Scientist: What is the target, and where does the binder sit on it?

Colleague: It is the ribonuclease VapC from Azospirillaceae, possibly just one domain of it. The site spans several helices and nearby loops, mixing hydrophobic side chains with polar groups. All structures and binding outcomes here are computed, and none has been checked by experiment.

Scientist: The target sequence is: MRVVLDASVAIKLATTEPDSYRAQPLVYCGLHAPDLMFAEITNIIWKKQARGDLTAELGQQALDALSSLRLTVTPSRDLMGMALELASARSHPAYDMFYVALAVRSGIPLITADTRLVGRIRALSPTPSWAYLITPLAEFQPG

The starting design, a helical minibinder of 64 residues, is: MDKELAKLLARFLSIRLQQKYGKKPSKEFVDKAVERFEKSDGSPEDLPKVVEELVEEFKEELKQ

Computed backbone of the complex, before any changes:
């Protein structure tokens, strides 16, 4: 099974969050991501360190472990046209739309912990034909 | 699962355990975790159970 991984779900592999156990089976999937995911992961880890939720040492260990994931990485340059089109149609922040664009273009589900993103897409009228690809982590069932 | 994926899962678990409990898992614990993950089929039924068992074993080792 192939999935598009977002940064908020990727971080649950390497740090403790209440729902981290839901992300564990994803390591068995064919993982895809836009290259901007690495910048977002770095920012999330920095924020956790700034809050005192991670030491500098553990933050670096988390980055190193996440860099070892076998990922099929798509350059964000290849996605930006579709991402902008999607963002404009919905008044969404463009960053989220890079992940949506990758999922839609490739026909691969996006697994996301952002329930507001999922809710906004499912509430579109008419509902986009690709809305079924946007899968909340809580509903993810590998296999 | 393959050995390299099992090692990565053990690294992830070790980071999470150190974050949550404040103590770095021993080399012996990490080696045990790799073996347990290698034996797992990675299914949604088995993998969380393996992780839960390893967490409980780590917590017991902290009580020494």
């Amino acid at each position: 099974m192939r999935v598009v991984l977002d940064a908020s779900v990727a971080i649950k592999l390497a740090t403790t969050e209440p729902d981290s156990y839901r992300a564990q089976p994803l390591v068995y999937c064919g993982l895809h991501a836009p290259d901007l995911m690495f910048a977002e992961i770095t920012n999330i880890i920095w924020k956790k360190q700034a809050r005192g939720d991670l030491t500098a040492e553990l933050g670096q260990q988390a980055l190193d472990a996440l860099s070892s994931l076998r990922l099929t990485v798509t350059p964000s340059r290849d996605l930006m046209g579709m991402a902008l089109e999607l963002a404009s149609a919905r008044s969404h922040p463009a960053y989220d739309m890079f992940y949506v664009a990758l999922a839609v273009r490739s026909g691969i589900p996006l697994i996301t912990a952002d329930t507001r993103l999922v809710g906004r897409i499912r509430a579109l009228s008419p509902t986009p034909s690709w809305a079924y690809l946007i899968t909340p982590l809580a509903e993810f069932q590998p296999g | 699962m393959d050995k390299e994926l099992a090692k990565l899962l053990a690294r992830f678990l070790s980071i999470r355990l150190q974050q949550k409990y404040g103590k770095k898992p021993s080399k012996e614990f990490v080696d045990k975790a790799v073996e347990r993950f290698e034996k797992s089929d990675g299914s949604p039924e088995d993998l969380p159970k393996v992780v839960e068992e390893l967490v409980e074993e780590f917590k017991e080792e902290l009580k020494q």

Each variant alters the binder of the running best, and the contact partners we name belong to the target. What happens with glutamine 18 to glutamate and leucine 47 to glutamine? The old residues touch Leu58 and Gln24, respectively.

Colleague: Computed binding goes up, making this the running best. Binder Glu18 still touches Leu58, while Gln47 keeps Gln24 and adds a hydrogen bond to Tyr28. Leucine's side chain cannot form that bond, which may explain the gain, though neither substitution is tested alone.

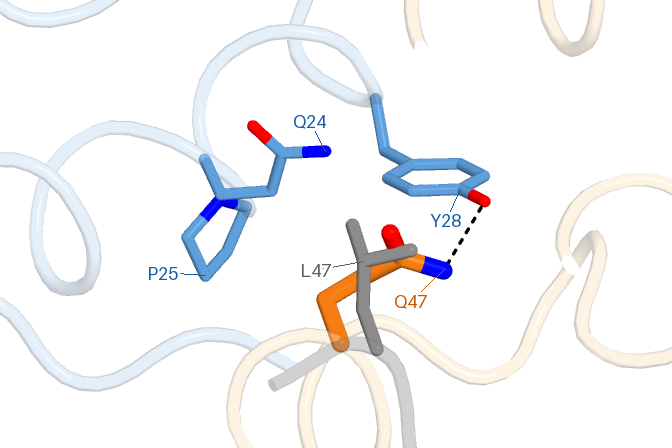
Leucine 47 to glutamine near target Gln24 and Tyr28, with the old side chain gray, the new one orange and target residues blue. In every panel, a dashed line is a polar contact in that particular model; some don't hold up in repeat predictions, and the text doesn't count them.

Scientist: What about methionine 1 to alanine and arginine 11 to lysine? The methionine has no stable partner, and the arginine rests against Ala65.

Colleague: The pair is predicted to strengthen binding and is carried forward. Binder Ala1 meets Tyr28 and Lys11 hydrogen-bonds to Gln61. Binder Leu9 and Arg16 also reach Gln24, so the first helix may sit more snugly.

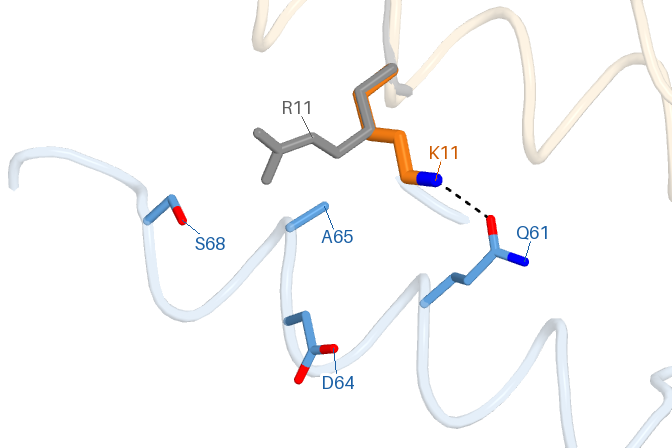
Arginine 11 to lysine, near target Gln61, Ala65 and Ser68.

Scientist: And phenylalanine 12 to lysine with glutamate 45 to aspartate? The ring lies among Leu13, Ala14, Ala65, Leu66 and Leu69, while the glutamate makes no lasting contact.

Colleague: Computed binding goes down sharply, and no reliable bound arrangement emerges. Putting a charge into a hydrophobic pocket is the likelier cause.

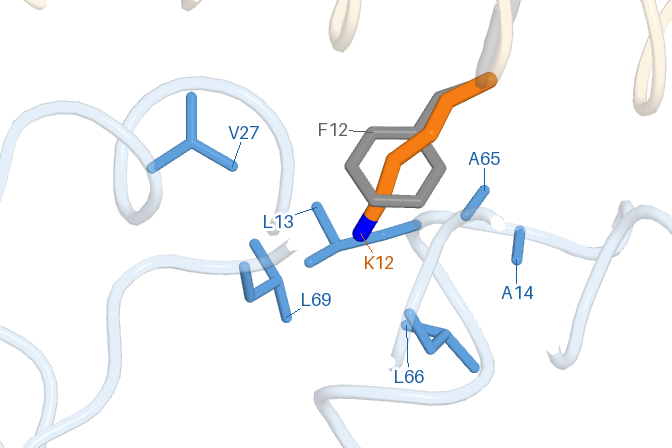
Phenylalanine 12 to lysine, overlaid on the earlier pose among target Leu13, Leu66 and Leu69.

Scientist: Suppose we change leucine 8 to phenylalanine, isoleucine 15 to leucine and glutamate 18 to leucine. Binder Leu8 touches Ala65, Ser68 and Leu69; Ile15 touches Gln61; Glu18 lies against Leu58, near the similarly charged Glu57.

Colleague: That is predicted to weaken binding greatly. The binder cannot be placed with confidence, so contacts offer no explanation. The new side-chain shapes may fit poorly.

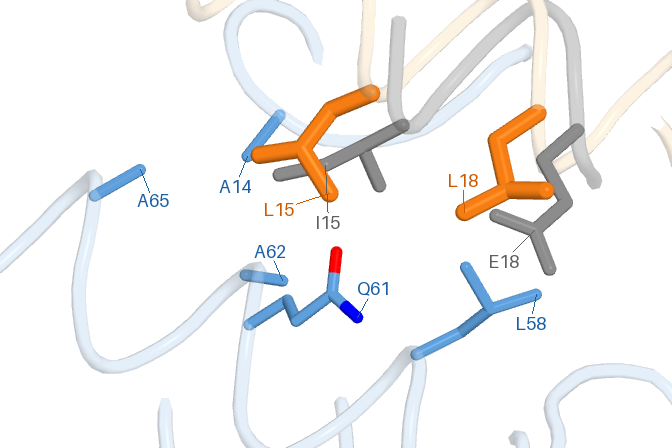
Isoleucine 15 to leucine and glutamate 18 to leucine, near target Leu58 and Gln61.

Scientist: How about leucine 5 to glycine, proline 44 to valine and proline 48 to lysine? Binder Leu5 touches Val27 and Tyr28, Pro44 touches Pro142, and Pro48 has no regular partner.

Colleague: Computed binding goes up, and this becomes the running best. Binder Gly5 only grazes the target, but Val44 lies against Tyr21 and Arg22, and Lys48 against Tyr21. Binder Lys11 trades Gln61 for Ala65. Replacing the prolines may let the third helix settle against the target, although the three effects cannot be separated.

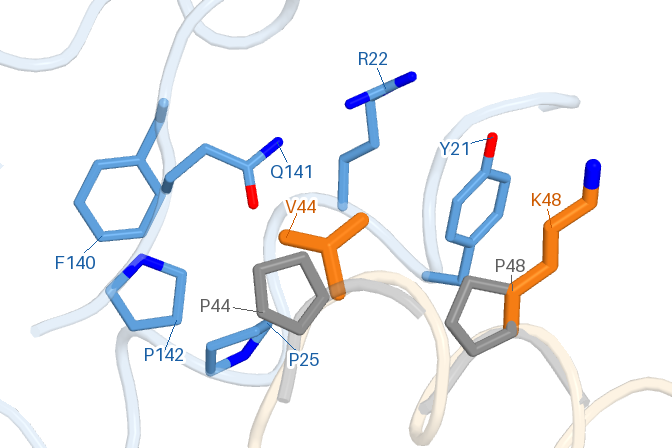
Proline 44 to valine and proline 48 to lysine near target Tyr21 and Arg22, with the old binder overlaid on the new pose.

Scientist: Take aspartate 2 to glutamate, arginine 16 to isoleucine and glutamine 19 to glutamate. Binder Asp2 touches Tyr28. Arg16 hydrogen-bonds with Thr16, Gln24 and the Leu13 backbone, and Gln19 with Thr16 and the Asp53 backbone.

Colleague: Predicted binding is far weaker. Binder Glu2 gains a salt bridge to Arg70, but Ile16 and Glu19 touch the target without those hydrogen bonds. Losing that network probably outweighs the new charge pair.

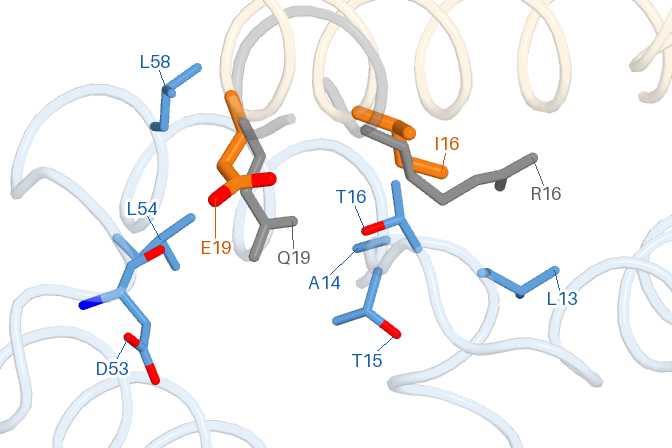
Arginine 16 to isoleucine and glutamine 19 to glutamate, near target Leu13, Thr16 and Asp53.

Scientist: What of glutamate 28 to alanine, lysine 59 to glutamate and lysine 63 to alanine? None consistently touches the target.

Colleague: Computed binding is essentially unchanged, so the running best stays. The replacements also make no lasting contact, which is presumably why.

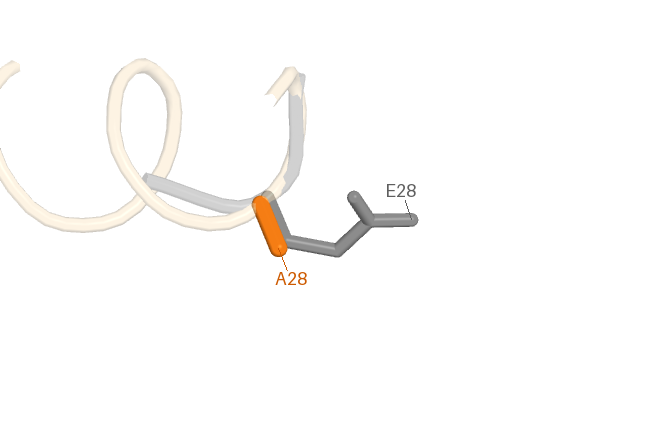
Glutamate 28 to alanine, with no target residue close enough to draw.

Scientist: Consider phenylalanine 12 to tyrosine, glutamine 19 to serine and valine 44 to serine. The old residues respectively fill the pocket, bond to Thr16 and Asp53, and touch Tyr21 and Arg22.

Colleague: Together they are predicted to weaken binding severely. Both serines scarcely reach the target. Binder Tyr12 bonds to the Ala65 backbone but loses Leu69, as does binder Leu8. Shorter reach and a disturbed pocket could both contribute.

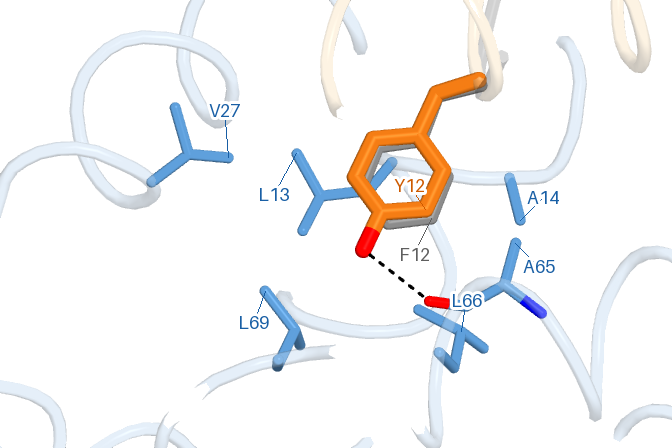
Phenylalanine 12 to tyrosine, among target Leu13, Ala65 and Leu69.

Scientist: And phenylalanine 12 to tyrosine with serine 43 to proline? The ring occupies the pocket, while the serine just brushes Pro25 and Pro142.

Colleague: Computed binding drops steeply. Binder Tyr12 keeps the pocket contacts and bonds to the Ala65 backbone, and Pro43 skims Pro142, but binder Leu8, Gln19 and Gln47 lose some packing. Burying the hydroxyl may cost more than its bond repays, though the proline could also matter.

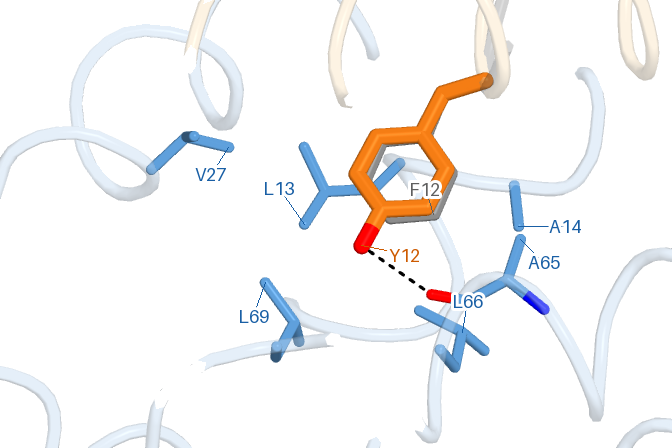
Phenylalanine 12 to tyrosine, beside target Ala14, Ala65 and Leu66.

Scientist: What follows from leucine 8 to valine, leucine 9 to alanine and valine 44 to isoleucine? Binder Leu8 now touches Val27, Ser68 and Leu69; Leu9 touches Gln24, Val27 and Tyr28; Val44 touches Tyr21 and Arg22.

Colleague: There is a large fall in computed binding. Binder Val8 keeps only Val27 and Ala9 only Gln24, while Ile44 adds Pro25 and Pro142. The leucines seem to supply hydrophobic coverage that shorter side chains cannot.

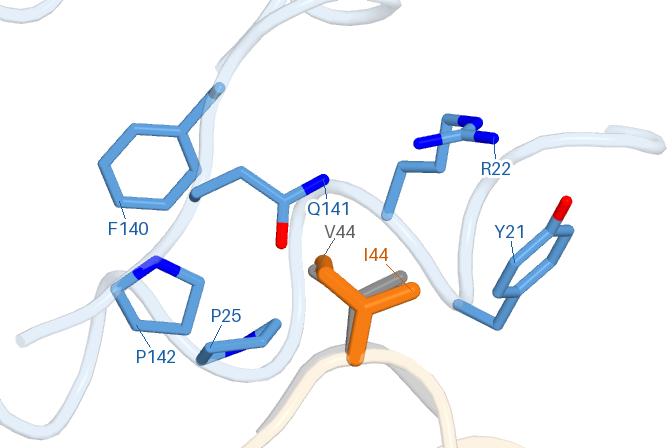
Valine 44 to isoleucine, near target Tyr21, Arg22, Pro25 and Pro142.

Scientist: How do lysine 11 to serine and glutamine 19 to histidine fare? The lysine touches Ala65, and the glutamine links Thr16 and Asp53.

Colleague: They are predicted to weaken binding. Binder Ser11 has no stable contact, and His19 keeps the Asp53 backbone bond but loses Thr16. A rigid ring may span the two target loops less well than a flexible amide.

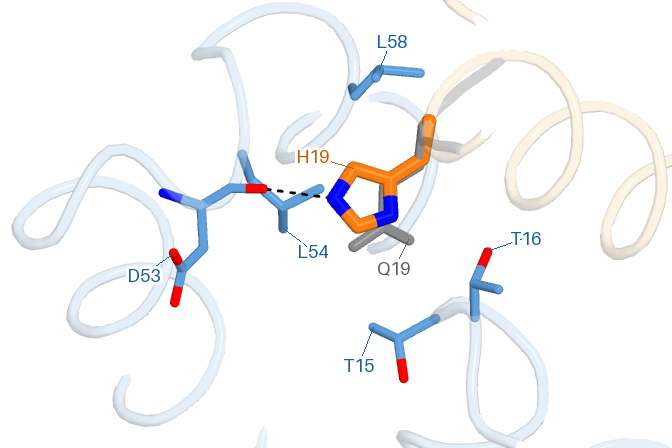
Glutamine 19 to histidine, near target Thr16, Asp53 and Leu54.

Scientist: What about lysine 11 to methionine with arginine 16 to alanine? The lysine meets Ala65, and the arginine bonds with Leu13, Thr16 and Gln24.

Colleague: Computed binding goes down a long way. Binder Met11 retains Ala65, but Ala16 touches only Thr15, and binder Gln19 loses its bonds to Thr16. The arginine may therefore help position its neighbor too.

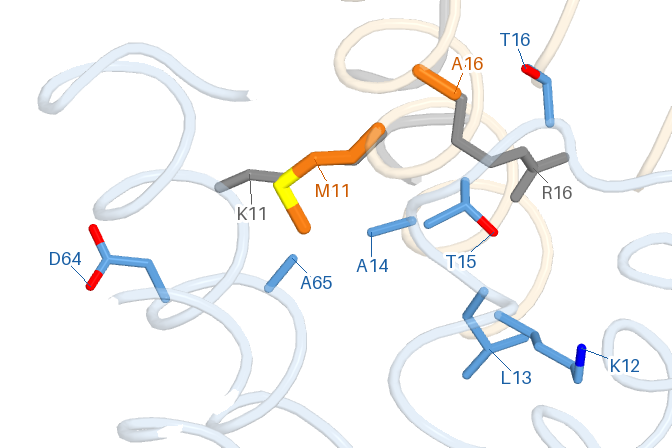
Arginine 16 to alanine and lysine 11 to methionine, near target Thr15, Thr16 and Ala65.

Scientist: And arginine 16 to asparagine with glutamate 18 to glutamine? The arginine makes those same bonds, and the glutamate touches Leu58.

Colleague: This variant is predicted to bind much more weakly. Binder Gln18 keeps Leu58, and Asn16 bonds to Thr16 and the Thr15 backbone but misses Leu13, Ser20 and Gln24. Polarity without arginine's length or charge appears insufficient.

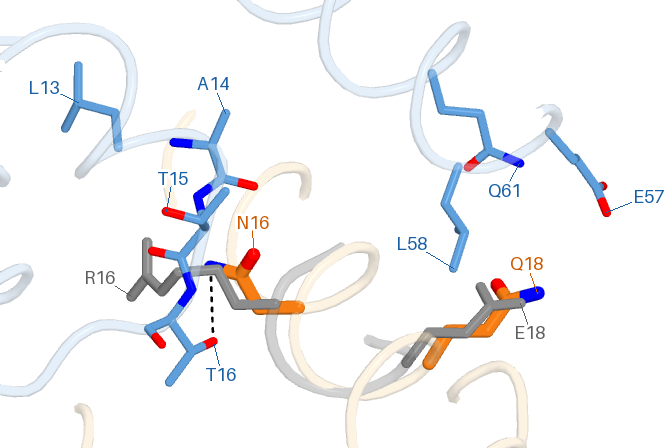
Arginine 16 to asparagine and glutamate 18 to glutamine, near target Thr15, Thr16 and Leu58.

Scientist: Suppose arginine 16 to isoleucine comes with valine 51 to serine. The arginine holds its network, while the valine only skims Tyr21 and Gln24.

Colleague: Computed binding goes down. Binder Ile16 rests against Ala14, Thr15 and Thr16 without hydrogen bonds. Binder Ser51 bonds to Gln24, perhaps offsetting part of the loss.

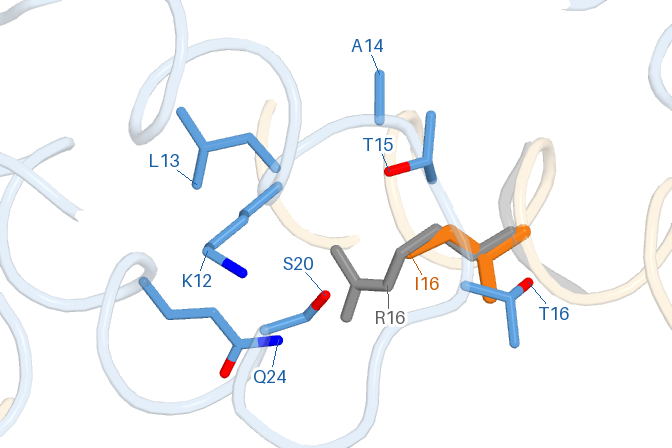
Arginine 16 to isoleucine, near target Thr15, Thr16 and Gln24.

Scientist: What if phenylalanine 12 to tyrosine, in the pocket, accompanies valine 44 to isoleucine, against Tyr21 and Arg22?

Colleague: That is predicted to weaken binding greatly. Binder Ile44 adds Pro25 and Pro142, and Tyr12 bonds to the Ala65 backbone, but binder Tyr12 and Leu8 both lose Leu69. Tyrosine is common to three large losses, suggesting that the pocket disfavors its hydroxyl.

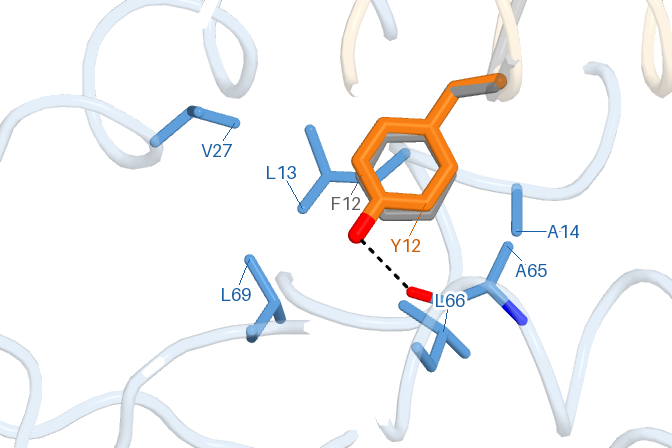
Phenylalanine 12 to tyrosine, near target Val27, Ala65 and Leu69.

Scientist: Take isoleucine 15 to alanine, arginine 16 to glutamate and glutamate 18 to tryptophan. The isoleucine touches Gln61, the arginine bonds with Leu13, Thr16 and Gln24, and the glutamate touches Leu58.

Colleague: Computed binding falls heavily, with no dependable complex to inspect. Glutamate's side chain cannot donate arginine's hydrogen bonds, but the smaller alanine or bulky tryptophan might also contribute.

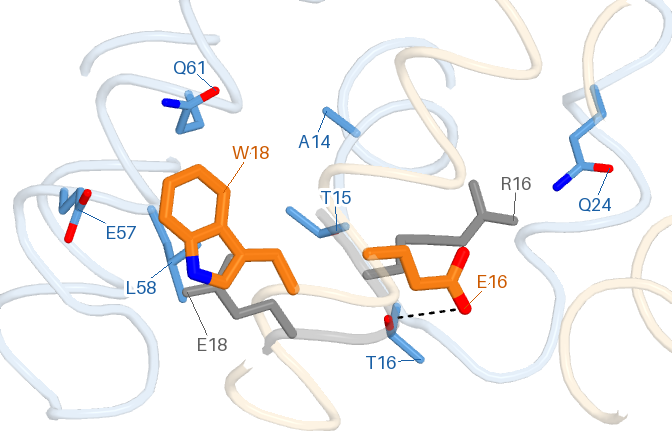
Arginine 16 to glutamate and glutamate 18 to tryptophan, near target Thr16, Glu57 and Leu58.

Scientist: How about lysine 11 to arginine and glutamate 28 to alanine? Only the lysine has a consistent partner, Ala65.

Colleague: Predicted binding holds about level, and the running best is retained. Binder Arg11 keeps Ala65 and bonds to Ser68, while Ala28 stays off the interface. Either long, positive side chain seems acceptable at position 11.

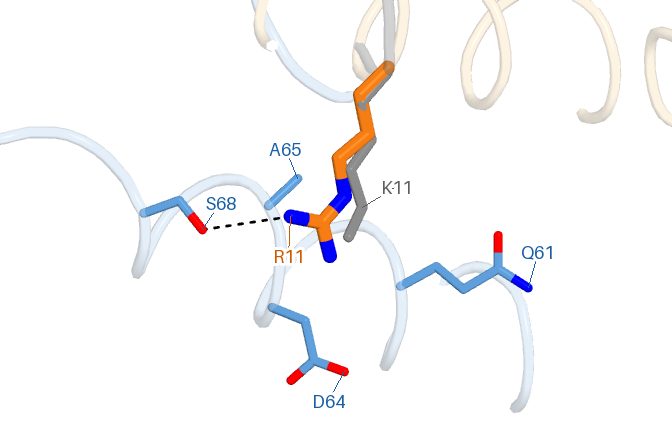
Lysine 11 to arginine, near target Ala65 and Ser68.

Scientist: And leucine 8 to isoleucine with valine 44 to leucine? Binder Leu8 touches Val27, Ser68 and Leu69, and Val44 touches Tyr21 and Arg22.

Colleague: The pair is predicted to weaken binding. Binder Leu44 adds Pro25 and Pro142, but Ile8 keeps only Val27. As with valine at position 8, branching near the backbone may keep it from reaching across the patch.

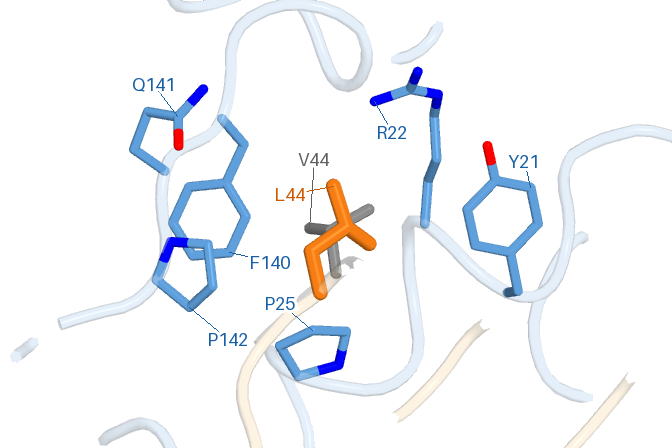
Valine 44 to leucine, near target Tyr21, Pro25 and Pro142.

Scientist: What of serine 43 to alanine and valine 44 to alanine? The serine grazes Pro25 and Pro142, and the valine meets Tyr21 and Arg22.

Colleague: Computed binding goes down. Both alanines make only glancing contact, so losing the valine's packing is the likely reason.

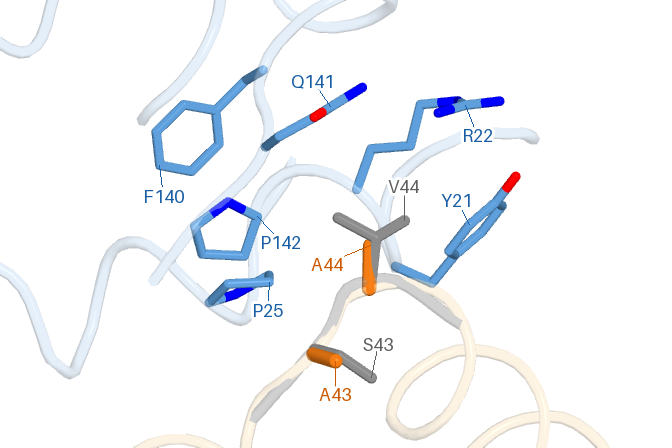
Valine 44 to alanine and serine 43 to alanine, near target Tyr21, Arg22 and Pro142.

Scientist: Which design is best overall?

Colleague: The fifth variant, whose predicted binding is far stronger than the starting design's. It carries binder Ala1, Gly5, Lys11, Glu18, Val44, Gln47 and Lys48, and its interface is modelled with confidence.

Its sequence is: ADKEGAKLLAKFLSIRLEQKYGKKPSKEFVDKAVERFEKSDGSVEDQKKVVEELVEEFKEELKQ

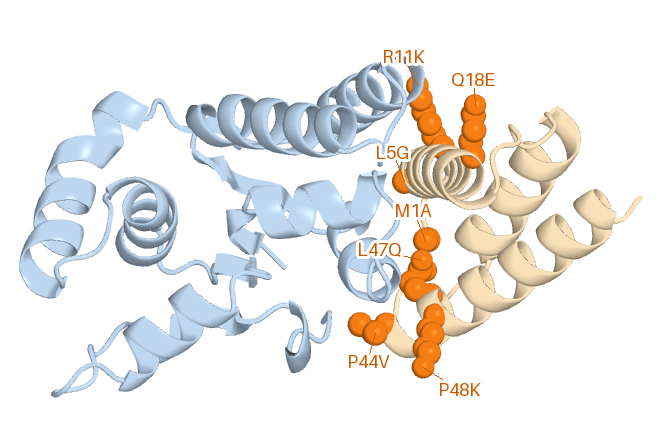
The final complex, with the target pale blue, the binder pale orange and side chains that differ from the start as orange spheres.

Scientist: So what does this target want from a binder?

Colleague: The substitutions come in groups, so preferences at single positions are inferences. On the binder's first helix, the predictions favor a nonpolar aromatic ring, Phe12, in the hydrophobic pocket, with Leu8 and Leu9 covering the surface around target Val27. They also favor long hydrogen-bond donors, Arg16 and Gln19, reaching the target backbone at Leu13, Thr16 and Asp53. Position 11 accepts lysine or arginine.

On the third helix, they favor hydrophobic Val44 and the long side chain of Lys48 against target Tyr21, with polar Gln47 bonding to target Gln24. They disfavor a charge or hydroxyl at binder position 12, shorter or beta-branched residues in place of the two leucines, replacements for Arg16 or Gln19, and very small side chains at position 44. An added contact elsewhere is not expected to repay the loss of these anchors.